A glutamine is the residue to look at first on this target. It sits on a helical surface, surrounded by methionines, an isoleucine, an alanine and a proline, with several arginines to one side. A binder here has to satisfy a polar residue while covering mostly greasy ground. The target is a DUF86 domain-containing protein from Rhodospirillales, and the binder is a nanobody. None of this has been tested at the bench: the structures and the effects of the mutations alike come out of a computer model.

Target sequence: MTRDFVDYLADMLDYAEKARAFVGAMTPGELSADEKTYLATVRAIEIVGEAARHIPPEFRDRFPAIPWRQMVAMRNILAHNYEGADPKIIHRTATANLSDLIALLPEAIAAAKGE

Starting nanobody: EVQLVESGGGLVQAGDSLRLSCTASGRDFSKQIIAWFRQAPGKEREFVSVIAIFFLITDYADSVRGRFSISADSAKNTVYLQMNSLKPEDTAVYYCAVDNGSSDDFDLSDYDFSHWGQGTQVTVSS

A model of the two together, with the target as the first chain:
Amino acid sequence: MTRDFVDYLADMLDYAEKARAFVGAMTPGELSADEKTYLATVRAIEIVGEAARHIPPEFRDRFPAIPWRQMVAMRNILAHNYEGADPKIIHRTATANLSDLIALLPEAIAAAKGE
Amino acid sequence: EVQLVESGGGLVQAGDSLRLSCTASGRDFSKQIIAWFRQAPGKEREFVSVIAIFFLITDYADSVRGRFSISADSAKNTVYLQMNSLKPEDTAVYYCAVDNGSSDDFDLSDYDFSHWGQGTQVTVSS
Repeated sequence: MTRDFVDYLADMLDYAEKARAFVGAMTPGELSADEKTYLATVRAIEIVGEAARHIPPEFRDRFPAIPWRQMVAMRNILAHNYEGADPKIIHRTATANLSDLIALLPEAIAAAKGE
Repeated sequence: EVQLVESGGGLVQAGDSLRLSCTASGRDFSKQIIAWFRQAPGKEREFVSVIAIFFLITDYADSVRGRFSISADSAKNTVYLQMNSLKPEDTAVYYCAVDNGSSDDFDLSDYDFSHWGQGTQVTVSS
């Protein structure tokens, strides 16, 4: 049972890393001007939120520093209005907010595997 | 428990602007998902706008998109709804609500909004 969601945690890490790498050293203005990179970044962020939906609440409670509900809400909003999402917000998410997630997920993944 | 207090409602003319405030107390503001809903007399309560405060990402009902703007001020624990180009159809009691965060089955169309403010009346005359 607990092992079913380990793959979702791994997806969260993988796609958070992809979103950060896609943006790289770009400024928000550069990201806004690069439609392919912008759309790829939005899609990677959506996948993080989609995967977070599958993590059991009792496991989520063990890692309260991870913004589980906020990531799911972000995915919901992006899925309904992704073409209107502010590139500055996407840039900050990929470069700052997801960096915190990337730092936290290895411990969560290890905990899930030990169960 | 989060307490929500709306303010800023009033009587205005069509075409005017009005800004509503929703002050949230008690919980970590940055982890909140706060939405505005409205209810006209005899009608179902309807979604207006939502903000996921941690990411500052926003969405709107189609009927208000381009006219209304939602924002947050974390220093004041307050969410704002800026309403421009108001129409008589915007007449309603406006409520802010916060997502409970306890639902395991998070539907894309249904947040778990279980805490609501008392509402503030907006009346737009022609």

Numbering runs sequentially along each chain, so the nanobody numbers are not from an antibody scheme. The glutamine is the target's Gln70. In the starting model, the binder's CDR1 reaches it through backbone hydrogen bonds from Lys31 and Gln32. CDR2 lays Phe54, Phe55 and Ile57 over the surface around Met71, Met74, Ile77 and Asn97. CDR3 faces the arginine side, where binder Asp99 forms a salt bridge with target Arg69. Each round below tries one or two mutations on the running best.

Round 1 is Lys31Met, in CDR1. It is predicted to be beneficial and becomes the running best. The lysine side chain hydrogen-bonds to the backbone of target Pro64, while its own backbone bonds to Gln70. Methionine gives up the first bond, keeps the second and lies against Pro67. Elsewhere, binder Asp110 gains a salt bridge with target Arg53. A likely reason for the gain is that an uncharged, flexible side chain suits the proline surface better than a lysine does.

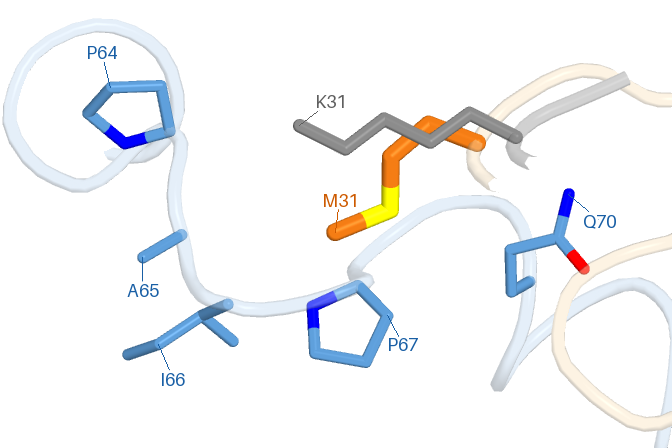
Close-up of Lys31Met, with the old side chain in gray, the new one in orange and target residues Pro64, Ala65, Ile66, Pro67 and Gln70 in blue. Here and below, any dashes link polar atoms that lie close in one sampled model; a bond that most other predictions lack is treated as absent in the text.

Round 2 is Gly101Ser + Asp104Leu, both in CDR3. Computed binding goes down, so the running best stays as it is. Gly101 and Asp104 both start with only marginal contact. Ser101 adds a backbone hydrogen bond to target Arg69, and Leu104 covers Arg53, Arg60, Arg69 and Val72. Those local gains don't explain the loss. What disappears is Asp110's salt bridge with Arg53 and its backbone bond to Arg69, which may cost more than the new contacts return. The pair doesn't show which mutation is responsible.

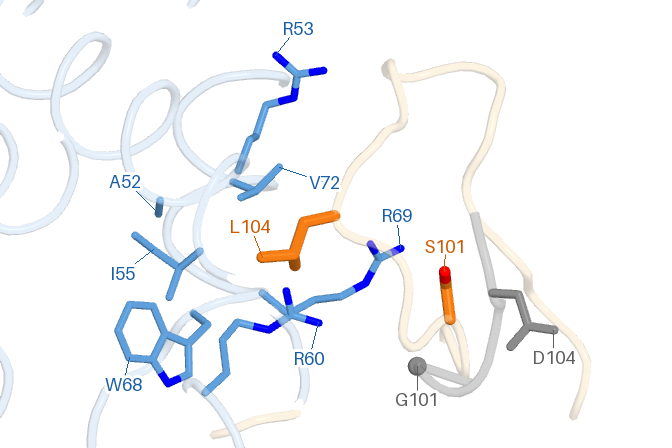
Close-up of Gly101Ser and Asp104Leu, with the old binder laid onto the new pose and target residues Ala52, Arg53, Ile55, Arg60, Trp68, Arg69 and Val72 drawn.

Round 3 is Asp59Asn + Tyr111Arg, one in CDR2 and one in CDR3. The combination is predicted to be deleterious and is dropped. Asp59 rests against target Ile77; Asn59 instead hydrogen-bonds through its side chain to the backbone of Ile77 and His80, and also touches Asn81. Tyr111 covers target Ala73, whereas Arg111 finds no lasting partner. Losing that aromatic contact may contribute, but the whole binder also shifts, so the blame can't be divided.

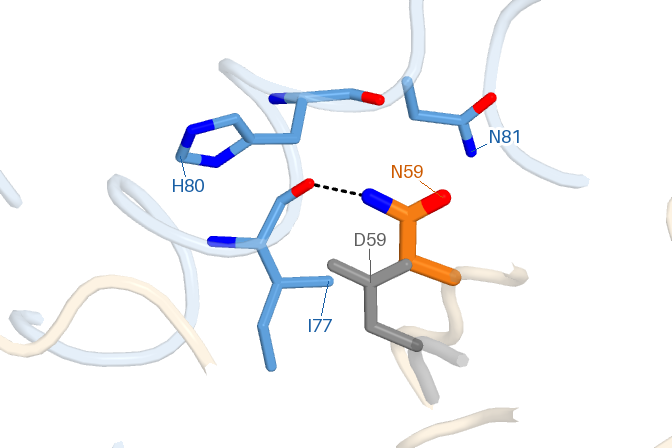
Close-up of Asp59Asn, with target residues Ile77, His80 and Asn81 drawn.

Round 4 is Met31His + Phe106Leu, in CDR1 and CDR3. It is disfavored by the calculation, and Met31 and Phe106 stay. His31 keeps both the contact with Pro67 and the backbone bond to Gln70. Phe106 touches only target Arg53, while Leu106 spreads over Arg53, Arg60, Arg69 and Val72. On local contacts alone this should not look worse. Asp110 again loses its links to Arg53 and Arg69, and binder Ile33 loses Gln70, but whether that accounts for the result is uncertain.

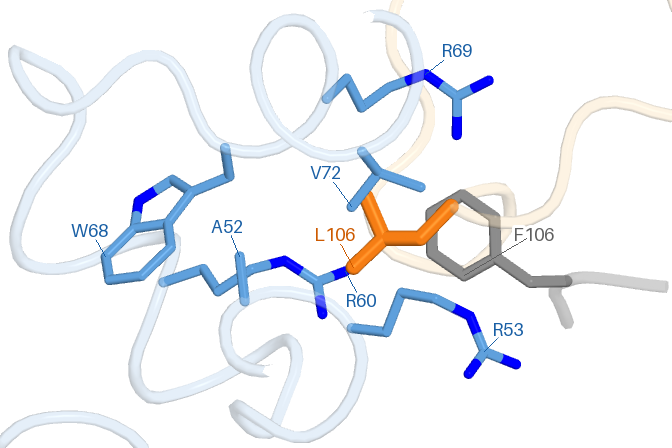
Close-up of Phe106Leu, with the old binder laid onto the new pose and target residues Ala52, Arg53, Arg60, Trp68, Arg69 and Val72 drawn.

Round 5 is Ser30Gln + Phe55Leu, in CDR1 and CDR2. Predicted affinity decreases, and the running best is unchanged. Ser30 is only near Gln70, and Gln30 makes a backbone hydrogen bond to it. Phe55 is the bigger change: it covers target Gln70, Met71, Met74, Thr93 and Asn97, with a backbone bond to Arg92. Leu55 keeps most of that surface but loses Thr93 and the Arg92 bond, while its backbone now reaches Gln70 and Asn97. Leucine is smaller and not aromatic, so it probably fills this site less well, though Ser30Gln could share the blame.

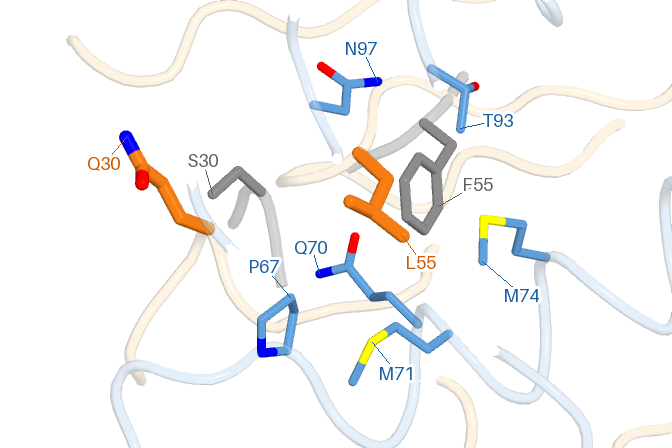
Close-up of Ser30Gln and Phe55Leu, with target residues Pro67, Gln70, Met71, Met74, Thr93 and Asn97 drawn.

Round 6 is Phe55Glu, alone. It is predicted to be strongly damaging, and Phe55 stays. The phenylalanine's broad contact with Gln70, Met71, Met74, Thr93 and Asn97 is gone, and the model no longer settles on a trustworthy binding arrangement, so there are no new contacts to interpret. The natural inference is that a negative charge is a poor replacement for an aromatic ring facing two methionines. With no second mutation, the effect belongs to this position.

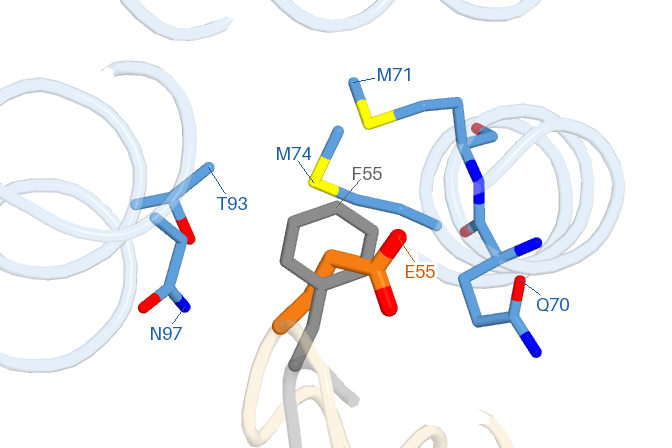
Close-up of Phe55Glu, with target residues Gln70, Met71, Met74, Thr93 and Asn97 drawn.

Round 7 is Ile33Thr + Thr58Ile, in CDR1 and CDR2. Computed binding goes down, and neither mutation is kept. Ile33 lies against target Arg69, Gln70 and Ala73. Thr33 trades that for a side-chain hydrogen bond to Gln70. Residue 58 stays at the margin near Ile77 and Asn81 either way. The smaller, more polar threonine gives up greasy contact, which may outweigh its new bond. CDR3 also rearranges: Asp105 picks up a salt bridge with Arg53 as Asp110 loses its own.

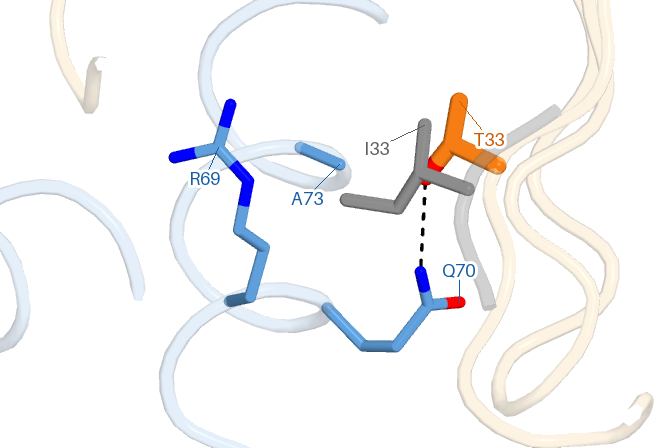
Close-up of Ile33Thr, with target residues Arg69, Gln70 and Ala73 drawn.

Round 8 is Phe55Met + Asp99Leu, in CDR2 and CDR3. The pair is predicted to be deleterious, so the running best holds. Met55 still covers Gln70, Met71 and Asn97 but loses Met74 and Thr93. Asp99 has a salt bridge with target Arg69, and Leu99 leaves only a glancing contact there. An uncharged leucine can't replace that charge pairing, a plausible part of the loss. The binder also shifts, so the two mutations can't be scored separately.

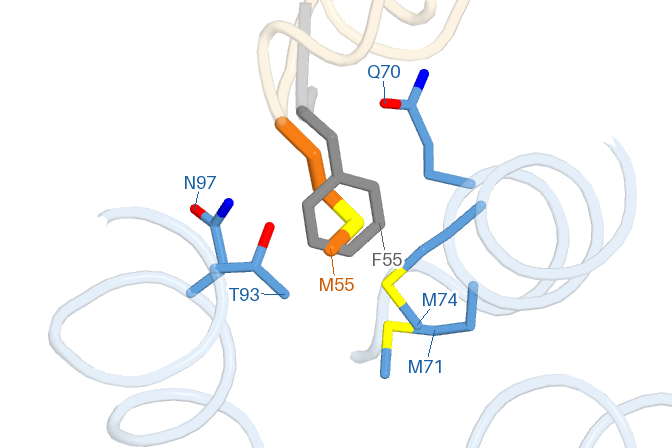
Close-up of Phe55Met, with target residues Gln70, Met71, Met74, Thr93 and Asn97 drawn.

Round 9 is Ala52Leu + Leu56Gly, both in CDR2. It is predicted to be advantageous, and both mutations join Met31 in the running best. Ala52 only grazes Gln70 and Ala73; Leu52 covers Gln70, Ala73, Met74 and Ile77. Residue 56 sits at the edge near target Ile89 and Arg92 before and after. The larger greasy side chain at 52 is the likelier source of the gain, since it adds contact with a greasy patch, but the glycine's share is not isolated.

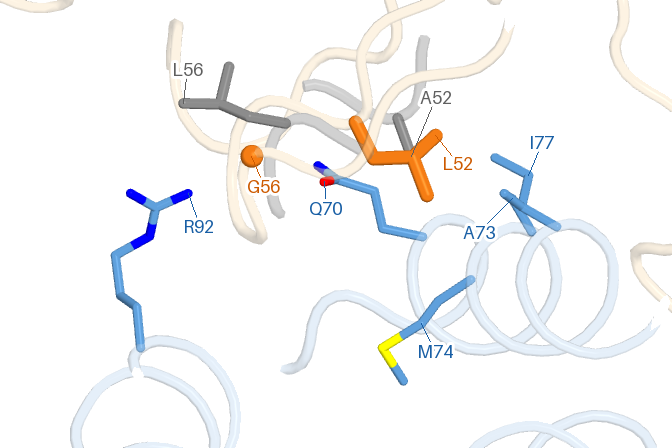
Close-up of Ala52Leu and Leu56Gly, with target residues Gln70, Ala73, Met74, Ile77 and Arg92 drawn.

Round 10 is Phe54Asp + Ser109Met, in CDR2 and CDR3. It is disfavored by the calculation and goes no further. Phe54 covers target Pro67 and Asn97, with backbone bonds to Gln70 and Asn97. Asp54 keeps those backbone bonds and adds a side-chain bond to Gln70, but loses Pro67. Ser109 is marginal near Val72 and Asn76, and Met109 makes no lasting contact. A charged side chain probably suits the proline poorly, even with the extra hydrogen bond.

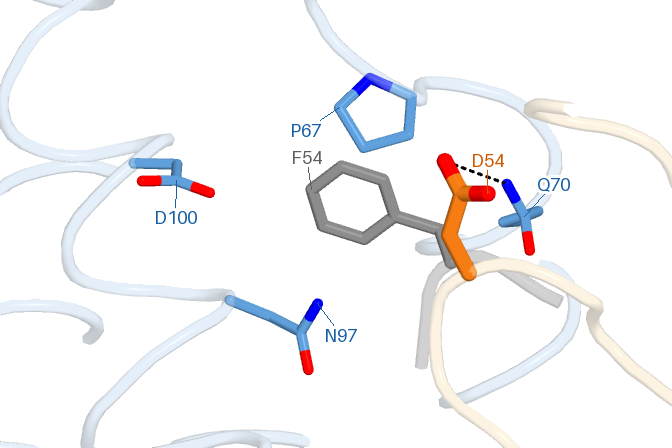
Close-up of Phe54Asp, with target residues Pro67, Gln70, Asn97 and Asp100 drawn.

Round 11 is Phe55Thr + Asp107Glu, in CDR2 and CDR3. Predicted affinity decreases, and Phe55 survives again. In the running best it covers Pro67, Gln70, Met71, Met74, Thr93 and Asn97. Thr55 keeps the backbone bond to Arg92 but touches only Asn97 with its side chain. Asp107 has slight contact near Arg53 and Val72, and Glu107 has none that lasts. Threonine is likely too small to cover this surface, though the partner mutation leaves some doubt.

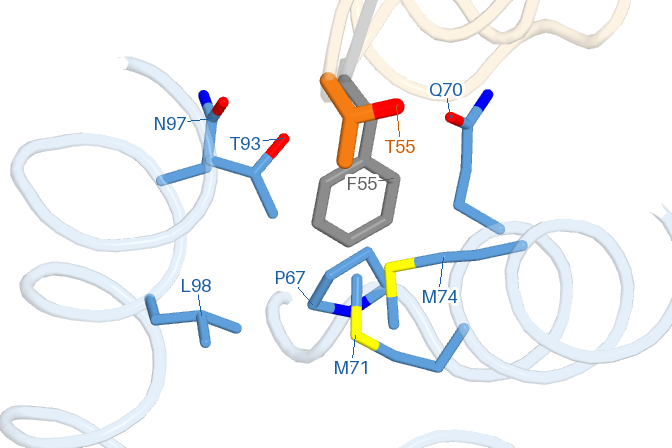
Close-up of Phe55Thr, with target residues Pro67, Gln70, Met71, Met74, Thr93, Asn97 and Leu98 drawn.

Round 12 is Leu52Phe + Asp107Asn, again in CDR2 and CDR3. This is predicted to be heavily damaging, and Leu52 stays. Phe52 touches the same four target residues as Leu52: Gln70, Ala73, Met74 and Ile77. Asn107 loses the slight contact of Asp107, and Asp110 loses its backbone bond to Arg69. None of this accounts for so large a drop. The extra bulk of phenylalanine may strain a close fit, but the contacts don't prove it, and the pair remains unseparated.

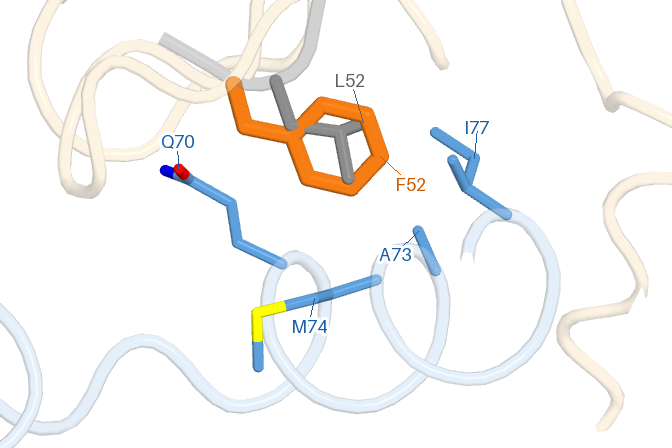
Close-up of Leu52Phe, with target residues Gln70, Ala73, Met74 and Ile77 drawn.

Round 13 is Gln32Leu + Asp104Leu, in CDR1 and CDR3. Computed binding goes up, and both leucines enter the running best. Residue 32 bonds to target Gln70 through its backbone, so the bond survives the change of side chain. Asp104 makes little contact, while Leu104 covers Arg60, Trp68, Arg69 and Val72. Phe54 moves from Asn97 toward Asp100 and Leu101. Leu104's new greasy contact is a reasonable explanation. The same mutation sat in the losing pair of round 2, so its value may depend on its partner or on the surrounding design.

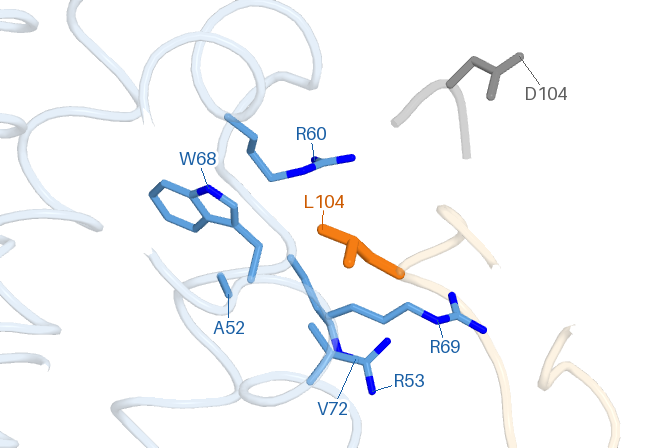
Close-up of Asp104Leu, with the old binder laid onto the new pose and target residues Ala52, Arg53, Arg60, Trp68, Arg69 and Val72 drawn.

Round 14 is Asp105Glu, alone in CDR3. It is predicted to be neutral, so the running best keeps Asp105. The aspartate has no lasting contact with the target, and the longer glutamate only comes near Arg53 and Arg69. The negative charge is retained, and no firm new interaction forms, which fits the lack of change.

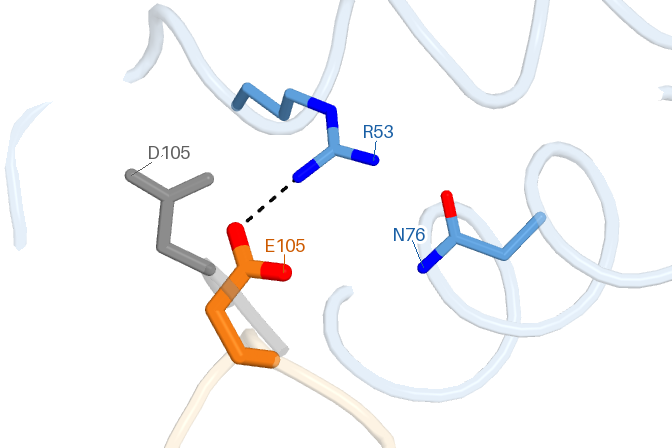
Close-up of Asp105Glu, with target residues Arg53 and Asn76 drawn.

Round 15 is Phe54Tyr, alone in CDR2. It is predicted to be damaging, and Phe54 stays. The phenylalanine now covers Pro67, Asp100 and Leu101, with backbone bonds to Gln70 and Asn97. Tyr54 keeps Pro67 and the Gln70 bond, but loses Asp100, Leu101 and the backbone bond to Asn97. Next to it, Phe55 loses Leu98 and its backbone bond to Thr93. The ring is still there, so the added polar hydroxyl is the likely problem.

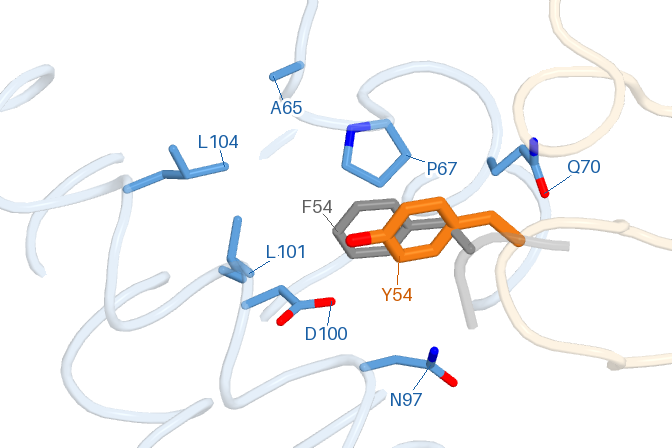
Close-up of Phe54Tyr, with target residues Ala65, Pro67, Gln70, Asn97, Asp100, Leu101 and Leu104 drawn.

Round 16 is Ile53Leu + Asp110His, in CDR2 and CDR3. The calculation treats the pair as tolerated, with essentially no change, and it is not carried forward. Residue 53 contributes a backbone bond to Gln70, and leucine preserves it. Residue 110 remains on the fringe of Arg69 as either aspartate or histidine. Swapping one greasy side chain for another of similar size costs little here.

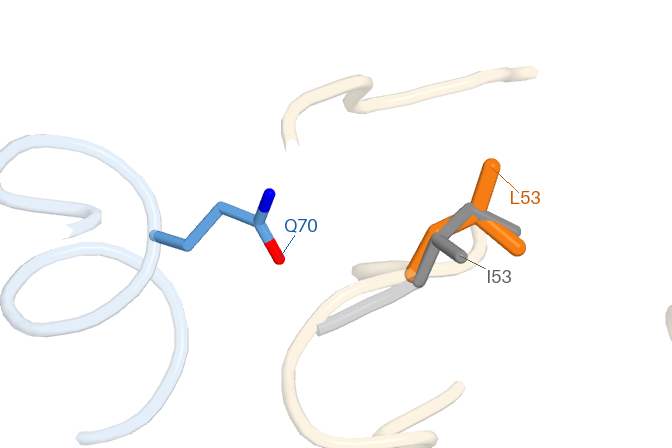
Close-up of Ile53Leu, with target residue Gln70 drawn.

Round 17 is Val50Pro + Asp110Lys, in CDR2 and CDR3. The prediction is neutral once more, and the running best is unchanged. Val50 only brushes target Ile77, and Pro50 loses even that. Lys110 gains a backbone hydrogen bond to Arg69, where Asp110 had just a marginal contact. The side chains at both positions appear to do little in this version of the design, though a small gain and a small loss could also cancel.

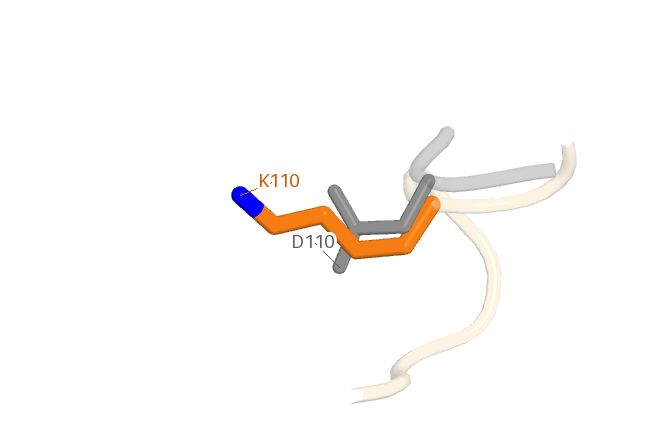
Close-up of Asp110Lys, with no target residue close enough to be drawn.

Round 18 is Gly56Gln + Asp112Trp, in CDR2 and CDR3. It is predicted to be deleterious, and Gly56 and Asp112 remain. Gly56 sits loosely near Ile89 and Asn97; Gln56 reaches Arg92 with both side-chain contact and a backbone bond. Trp112 loses Asp112's slight contact with Arg69. Meanwhile Met31 loses Ala65, Phe54 loses Leu101 and Phe55 loses Thr93. The new contact at the edge may come at the expense of the greasy center, but the pair doesn't say which mutation causes it.

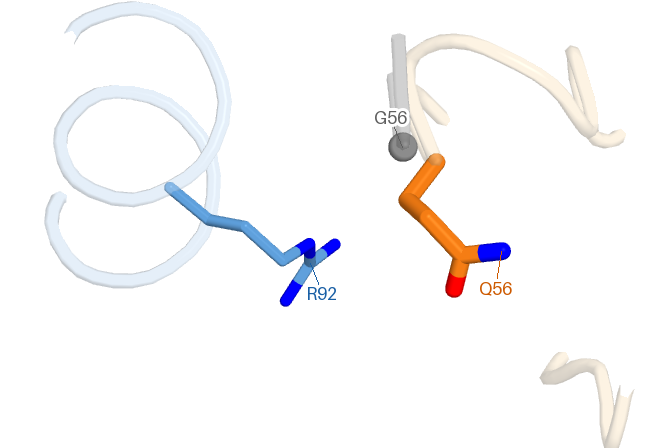
Close-up of Gly56Gln, with target residue Arg92 drawn.

The overall best is therefore the design from round 13, carrying Lys31Met, Gln32Leu, Ala52Leu, Leu56Gly and Asp104Leu. Its predicted improvement over the start is large.

Final nanobody: EVQLVESGGGLVQAGDSLRLSCTASGRDFSMLIIAWFRQAPGKEREFVSVILIFFGITDYADSVRGRFSISADSAKNTVYLQMNSLKPEDTAVYYCAVDNGSSLDFDLSDYDFSHWGQGTQVTVSS

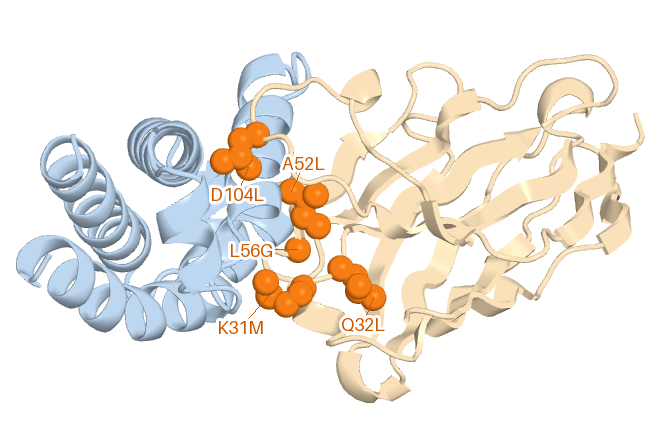
The whole final complex, with the target in pale blue, the binder in pale orange and the side chains that differ from the start as orange spheres.

What do the predictions favor for this target? First, a phenylalanine at binder position 55, over Gln70, Met71, Met74 and Thr93. Glutamate alone is severely damaging there, and leucine, methionine and threonine all appear in losing pairs. Position 54 also favors phenylalanine, against Pro67, Asp100 and Leu101: tyrosine alone is worse, and aspartate loses as part of a pair.

Next to them, position 52 seems to want a mid-sized greasy side chain. Leucine arrives in a winning pair, while phenylalanine belongs to a badly losing one. Methionine at 31 is supported on its own over lysine; histidine there has only been tried in a losing pair. Leucine at 104 looks useful beside Trp68 and Val72, but only in the right company, since it has both won and lost.

Gln70 itself is met largely by the binder's backbone, from positions 30 to 32, 53 and 54. That leaves side chains free to cover the greasy surface, and trading greasy cover for a side-chain bond to Gln70 does not pay in either pair that does so, at 33 or 54. On the arginine side, keeping Asp99 opposite Arg69 is sensible, though its removal was never tested alone. Positions 105 and 110 look forgiving in the later design. The things to avoid are charge at 55, added polarity at 54, and judging a mutation by its new contacts alone: several rounds gain contacts locally and still lose overall.